# Swaps in an antibody Fv against a DUF427 domain-containing protein

Target, a DUF427 domain-containing protein: MKAVWKGATLAESEKTAVVENNHYFPPDSINKEYFRGSDKHTICPWKGKASYYHIIVGDQLNADAAWYYPAPKKAAAHIKNYLAFWHGVEVRE

Starting Fv: VH: QVELVQSGAEVKKPGESLKISCKGSGYTFTKYFMGWVRQAPGKGLEWMGEILVEISMTEYSPSFQGQVTISADKSISTAYLQWSSLKASDTAMYYCARGILRNFAGDYWGQGTLVTVSS VL: DIALTQPASVSGSPGQSITISCTGTSSDVGNPLGLSWYQQHPGKAPKLMIYEASKRPSGVSNRFSGSKSGNTASLTISGLQAEDEADYYCSSADFILRIMVFGGGTKLTVL

In silico complex, binder last:
Amino acid sequence: MKAVWKGATLAESEKTAVVENNHYFPPDSINKEYFRGSDKHTICPWKGKASYYHIIVGDQLNADAAWYYPAPKKAAAHIKNYLAFWHGVEVRE
Amino acid sequence: QVELVQSGAEVKKPGESLKISCKGSGYTFTKYFMGWVRQAPGKGLEWMGEILVEISMTEYSPSFQGQVTISADKSISTAYLQWSSLKASDTAMYYCARGILRNFAGDYWGQGTLVTVSS
Amino acid sequence: DIALTQPASVSGSPGQSITISCTGTSSDVGNPLGLSWYQQHPGKAPKLMIYEASKRPSGVSNRFSGSKSGNTASLTISGLQAEDEADYYCSSADFILRIMVFGGGTKLTVL
């Protein structure tokens, strides 16, 4: 699986976890150069508090385009720190 | 040609408010960070914070959090640094610098605004 | 917490090569993308000399080169000239925290 935006491969792994139709990428599978911390948080009732990254490719910004759970609830422990993508990030094989 | 033009020097008393400006020209203003850097007399450079102009999102150095406000007006390509209550220790040169999104590098700098705060 | 350590001063003679060091932790210096060097002459704004650890902006002399080894970034000035006398600052960015810090600066004297 690959996460791609504006021609850049943001993450690549054969070992993604699928939860609610989202591919969650292992934290060691990302290309860190494209990621920037975000202050955005959301709450999922069973996964816990999500944190976000902005994505920057060259001079282009995709705000809050990745999310992850740094301290997930027990039912989501298997995706701790795994990253999922939205906002036009293409996830493909 | 990229240019950053800052507002003129200021002489103020402790407790007064101040807002200084940095106008960018020759580039797409919203596509870059605008950072603010302090240099006290005879001292080094201190990064104060920045605004990610496209989404108006600010970040501050822990040393300056709550002490200044960084903002921008996209319609006139201008960034601002603002104090609600100046202290004598705010006496310094203040630079704006354009930050590249990819690497945070300050590739163009304003001429500086000297702020003098004395009783 | 980012903290960058530079020597307070260095000196060299015209034509010599000199190196200015900038040392931090692995999180401070480990990502070359956020490593930059600035030159500042008295009374002037800083000028970007090196970005992404080793790249030169257009118009910066190839006498200036940057490198990184472990937690130390280095600025090397070859063929030292009188106009190179200035203050030099390294900087590092933390992309996750979205913060930047400068080193304390190094005064270069050309004797």

The site runs from helical K32 and E33 through a strand carrying F35, R36 and G37 to loop residues S38 and D39. Beside it lie Y53, H54, I56 and L61, also on strands. Binder residues carry H: (heavy) or L: (light), target residues have no prefix, and numbering is sequential along each chain. All structures and binding effects here are computed predictions, not measurements.

## E to D at H:59, I to L at L:96

H:E59 sits near the like-charged D39, while L:I96 touches Y53 and hydrogen-bonds to G37, backbone to backbone. In a word, the prediction for these swaps is neutral, so the starting design stays. The aspartate makes no stable contact. Leucine adds F35 and keeps the old contacts, as a conservative swap might.

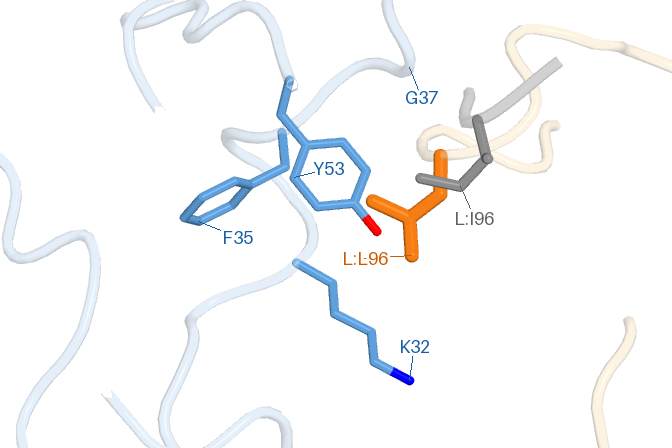
I to L at L:96 is shown with F35, G37 and Y53 (old side chain gray, new orange, target blue). Here and below, any dashes link polar atoms that lie close in one sampled model; the discussion ignores those that don't recur across predictions.

## L to N at L:33, F to W at L:95

L:L33 rests against E33, and L:F95 against R36. With these swaps, predicted binding weakens sharply. The variant cannot be placed reliably on the target, so contacts offer no explanation.

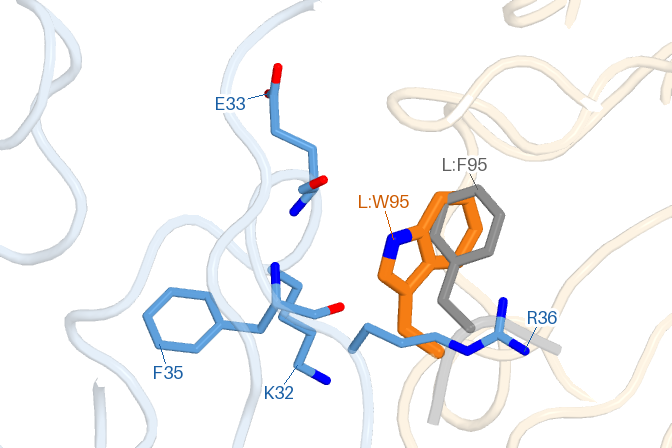
F to W at L:95 is shown with K32, E33, F35 and R36.

## F to Y at H:33, F to N at L:95

H:F33 has no lasting contact, and L:F95 lies against R36. This variant is predicted to outbind the starting design by a wide margin, and both swaps are kept.

The tyrosine hydrogen-bonds to R36, the asparagine touches R36 and bonds to the K32 backbone, and H:F104 now meets R36 too. Polar partners probably suit this patch better than bare rings, though neither swap can be credited alone.

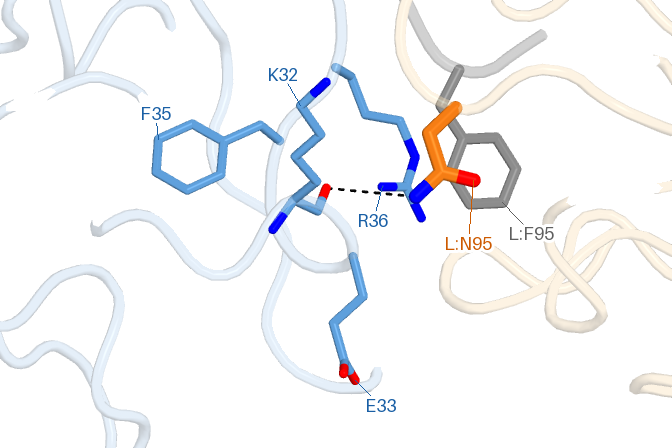
F to N at L:95 is shown with K32, E33, F35 and R36.

## M to E at H:57, G to M at H:106

H:M57 lies against S38, D39 and H54, whereas H:G106 has no regular target partner. Predicted binding strength seems higher than for the best design so far, and both swaps carry forward.

The glutamate hydrogen-bonds to H54 and the D39 backbone, which may outweigh sitting near D39's negative charge. L:N95 gains a bond to the E33 backbone. H:M106 makes no stable contact, but could contribute indirectly.

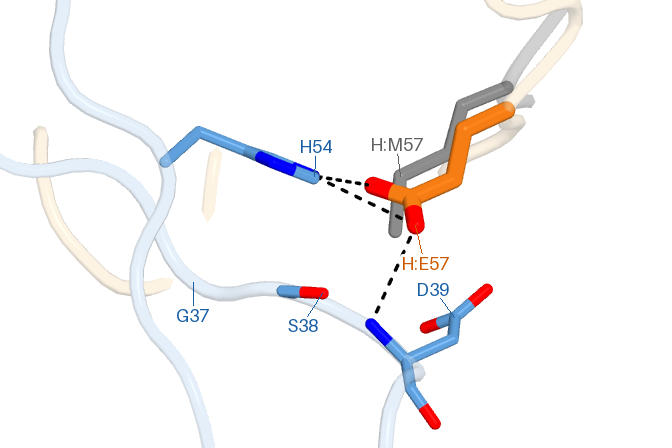
M to E at H:57 is shown with S38, D39 and H54.

## G to M at L:30

L:G30 does not engage the target. My one-word summary of the prediction is neutral, and the swap is dropped. Methionine finds no partner either, while L:N95 trades its E33 backbone bond for one to F35.

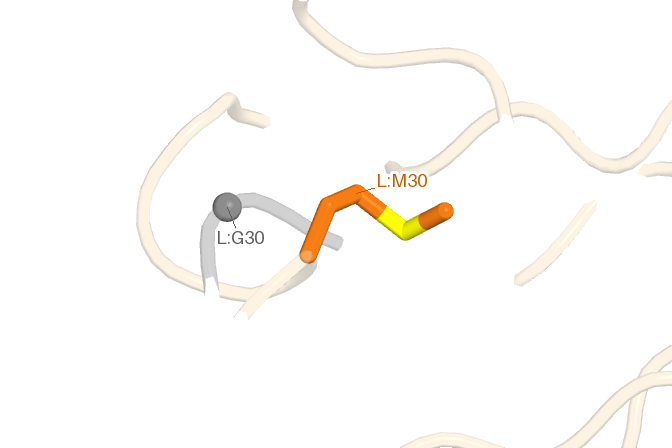
G to M at L:30 is shown with no target residue nearby.

## L to I at H:101, L to P at L:33

H:L101 touches I56 and D59 and makes a backbone hydrogen bond with R36; L:L33 touches E33. With these swaps, modelled binding weakens.

Isoleucine preserves the leucine's contacts, but proline leaves E33, and L:N95 loses its K32 bond. That points toward the proline, without isolating it.

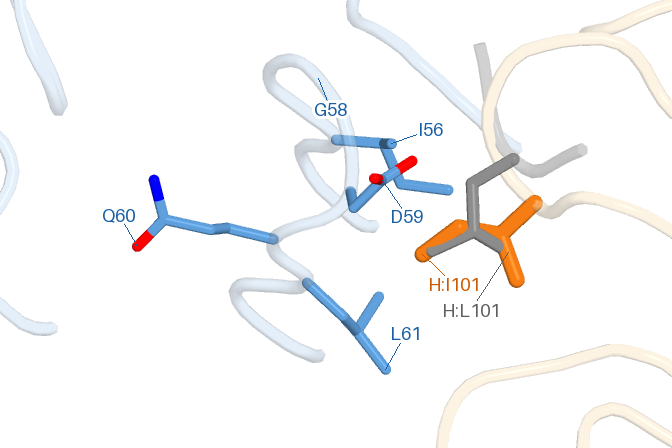
L to I at H:101 is shown with I56, D59 and L61.

## R to N at H:102, N to H at L:95

H:R102 forms a salt bridge with E33 and a backbone bond with R36. L:N95 touches R36 and bonds to the K32 and E33 backbone. This variant is expected to underperform the best design so far.

The R36 contacts survive, but the salt bridge and the L:95 hydrogen bonds disappear. Either loss could account for the drop.

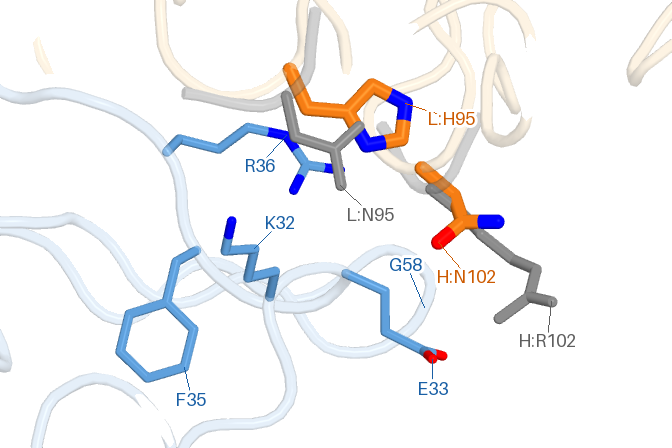
R to N at H:102 and N to H at L:95 are shown with K32, E33 and R36.

## E to A at H:57, R to T at L:98

H:E57 hydrogen-bonds to H54 and the D39 backbone, and L:R98 leans on R36. Computed binding strength seems far lower than for the best design so far.

Alanine loses contact, threonine only grazes R36 and G37, and L:N95 lets go of K32. Both shorter side chains probably lack the necessary reach.

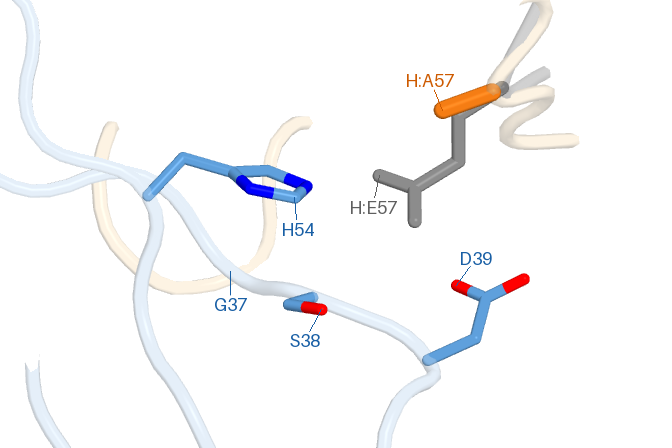
E to A at H:57 is shown with S38, D39 and H54.

## F to R at H:104

H:F104 sits against R36. Summed up in a word, the prediction for F to R at position H:104 is better, and the swap is kept.

The arginine puts like charge near R36, yet R36 gains a salt bridge with H:E50, packing from H:Y33 and a hydrogen bond from L:N95. Its backbone bonds with H:L101 and H:R102 go, as does the bond from L:N95 to K32. The benefit probably comes from this rearrangement around R36.

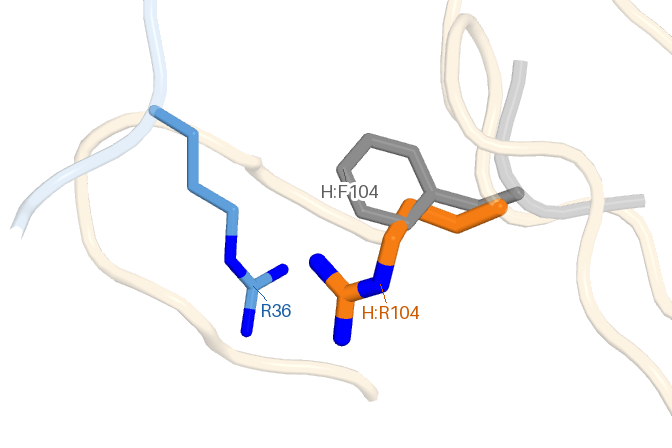
F to R at H:104 is shown with R36.

## E to D at H:57, N to F at L:95

H:E57 touches and bonds to D39 and H54, while L:N95 now bonds to R36 and, through its backbone, G37. With these swaps, predicted binding falls.

Aspartate keeps H54 but loses the D39 backbone bond while staying near that residue's charge. Phenylalanine lies against E33 and R36 without hydrogen bonds, and R36 exchanges the H:E50 salt bridge for its earlier backbone bonds. Either swap could be responsible.

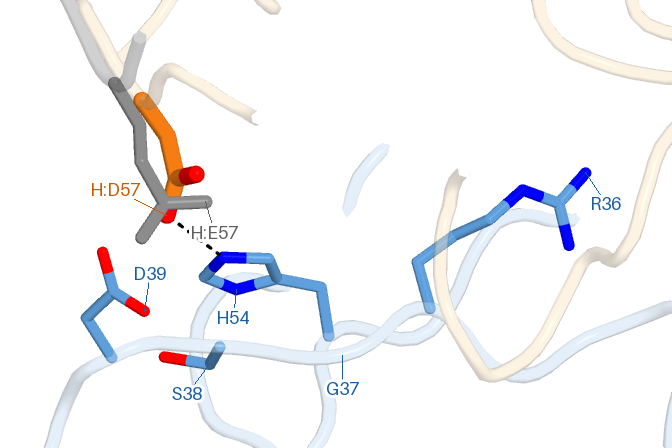
E to D at H:57 is shown with S38, D39 and H54.

## A to T at H:105

H:A105 has no persistent contact. The threonine variant is predicted to match the best design so far and is not adopted. It finds no target partner either, which likely explains the tie.

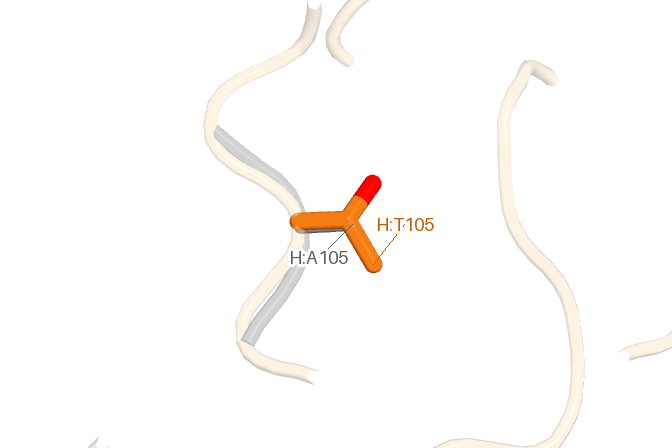
A to T at H:105 is shown with no target residue nearby.

## N to S at H:103, G to M at L:30

Neither H:N103 nor L:G30 holds on to the target. Modelled binding strength seems level with the best design so far, which stands. Both replacements also appear to stay clear of the interface.

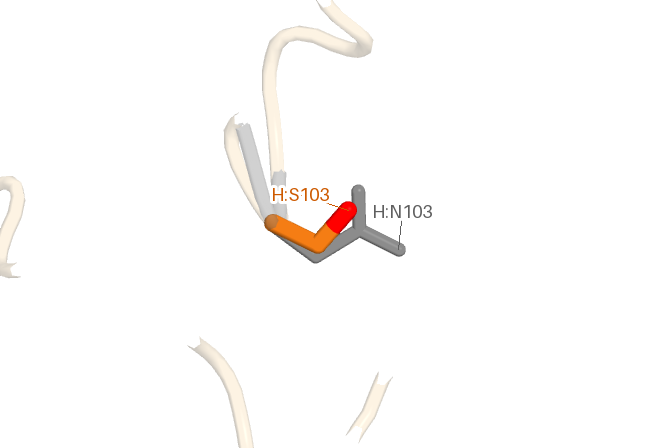
N to S at H:103 is shown with no target residue nearby.

## L to K at L:97

L:L97 lacks a stable contact, although both its neighbours meet the target. In a word, the prediction is neutral, and leucine stays. The lysine's charge apparently finds nothing on the target to pair with.

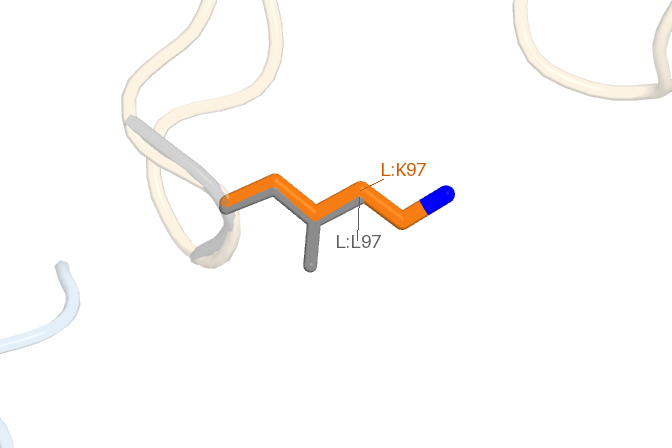
L to K at L:97 is shown with no target residue nearby.

## D to I at L:94, N to F at L:95

L:D94 has no target partner, while L:N95 bonds to R36 and G37. With these swaps, computed binding weakens.

Isoleucine stays out of contact, and phenylalanine again lies against E33 and R36 without hydrogen bonds. The earlier backbone bonds to R36 return, but the H:E50 and H:R102 salt bridges are lost. I suspect the phenylalanine, though it is not tested alone.

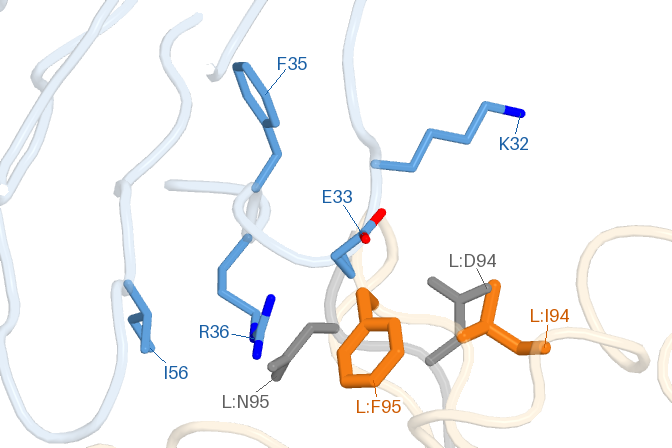
D to I at L:94 and N to F at L:95 are shown with K32, E33 and R36.

## E to Y at H:54

H:E54 rests on L61. The tyrosine variant is expected to match the best design so far, so glutamate remains. Tyrosine covers L61 too, suggesting that this contact does not depend on charge.

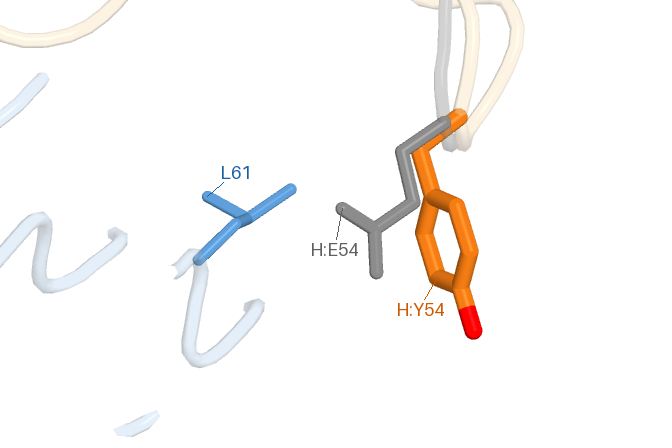
E to Y at H:54 is shown with L61.

## E to D at H:57, S to N at L:54

H:E57 bonds to H54 and the D39 backbone, and L:S54 makes no lasting contact. Predicted binding strength seems lower than for the best design so far.

L:N54 remains unengaged. Aspartate, one methylene shorter than glutamate, again bonds to H54 but misses the D39 backbone. It probably pays for the nearby like charge with less in return.

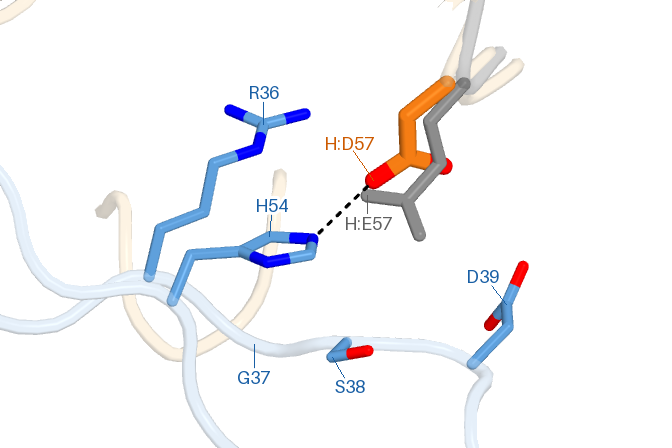
E to D at H:57 is shown with S38, D39 and H54.

## The best design and what the target wants

The best design overall is the variant with F to R at position H:104, which also carries H:Y33, H:E57, H:M106 and L:N95. It is predicted to bind far better than the start, with a confidently modelled interface.

Final Fv: VH: QVELVQSGAEVKKPGESLKISCKGSGYTFTKYYMGWVRQAPGKGLEWMGEILVEISETEYSPSFQGQVTISADKSISTAYLQWSSLKASDTAMYYCARGILRNRAMDYWGQGTLVTVSS VL: DIALTQPASVSGSPGQSITISCTGTSSDVGNPLGLSWYQQHPGKAPKLMIYEASKRPSGVSNRFSGSKSGNTASLTISGLQAEDEADYYCSSADNILRIMVFGGGTKLTVL

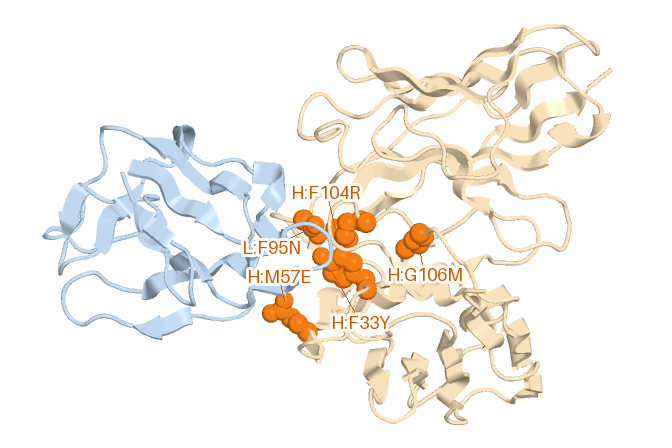
The whole complex shows the target in pale blue, the binder in pale orange and side chains changed from the start as orange spheres.

The predictions favor a polar network around R36: tyrosine at H:33, glutamate at H:50 and a small amide at L:95, with arginine rather than phenylalanine at H:104. Only that last gain comes from a lone swap. They also favor an acceptor at H:57 long enough to reach both H54 and the D39 backbone, and arginines at H:102 and L:98 to pair with E33 and D39.

Aliphatic side chains supply much of the modelled packing: L:L33 on E33, L:I96 on F35 and Y53, H:L101 on I56, and the unvaried H:L52 and H:I55 on L61.

With the caution that these swaps come in pairs, the predictions argue against rings at L:95, shorter side chains at H:57, H:102 or L:98, and asparagine or proline at L:33. The swaps tried at L:30, L:97, H:103 and H:105, which lack stable target contacts, offer no predicted gain.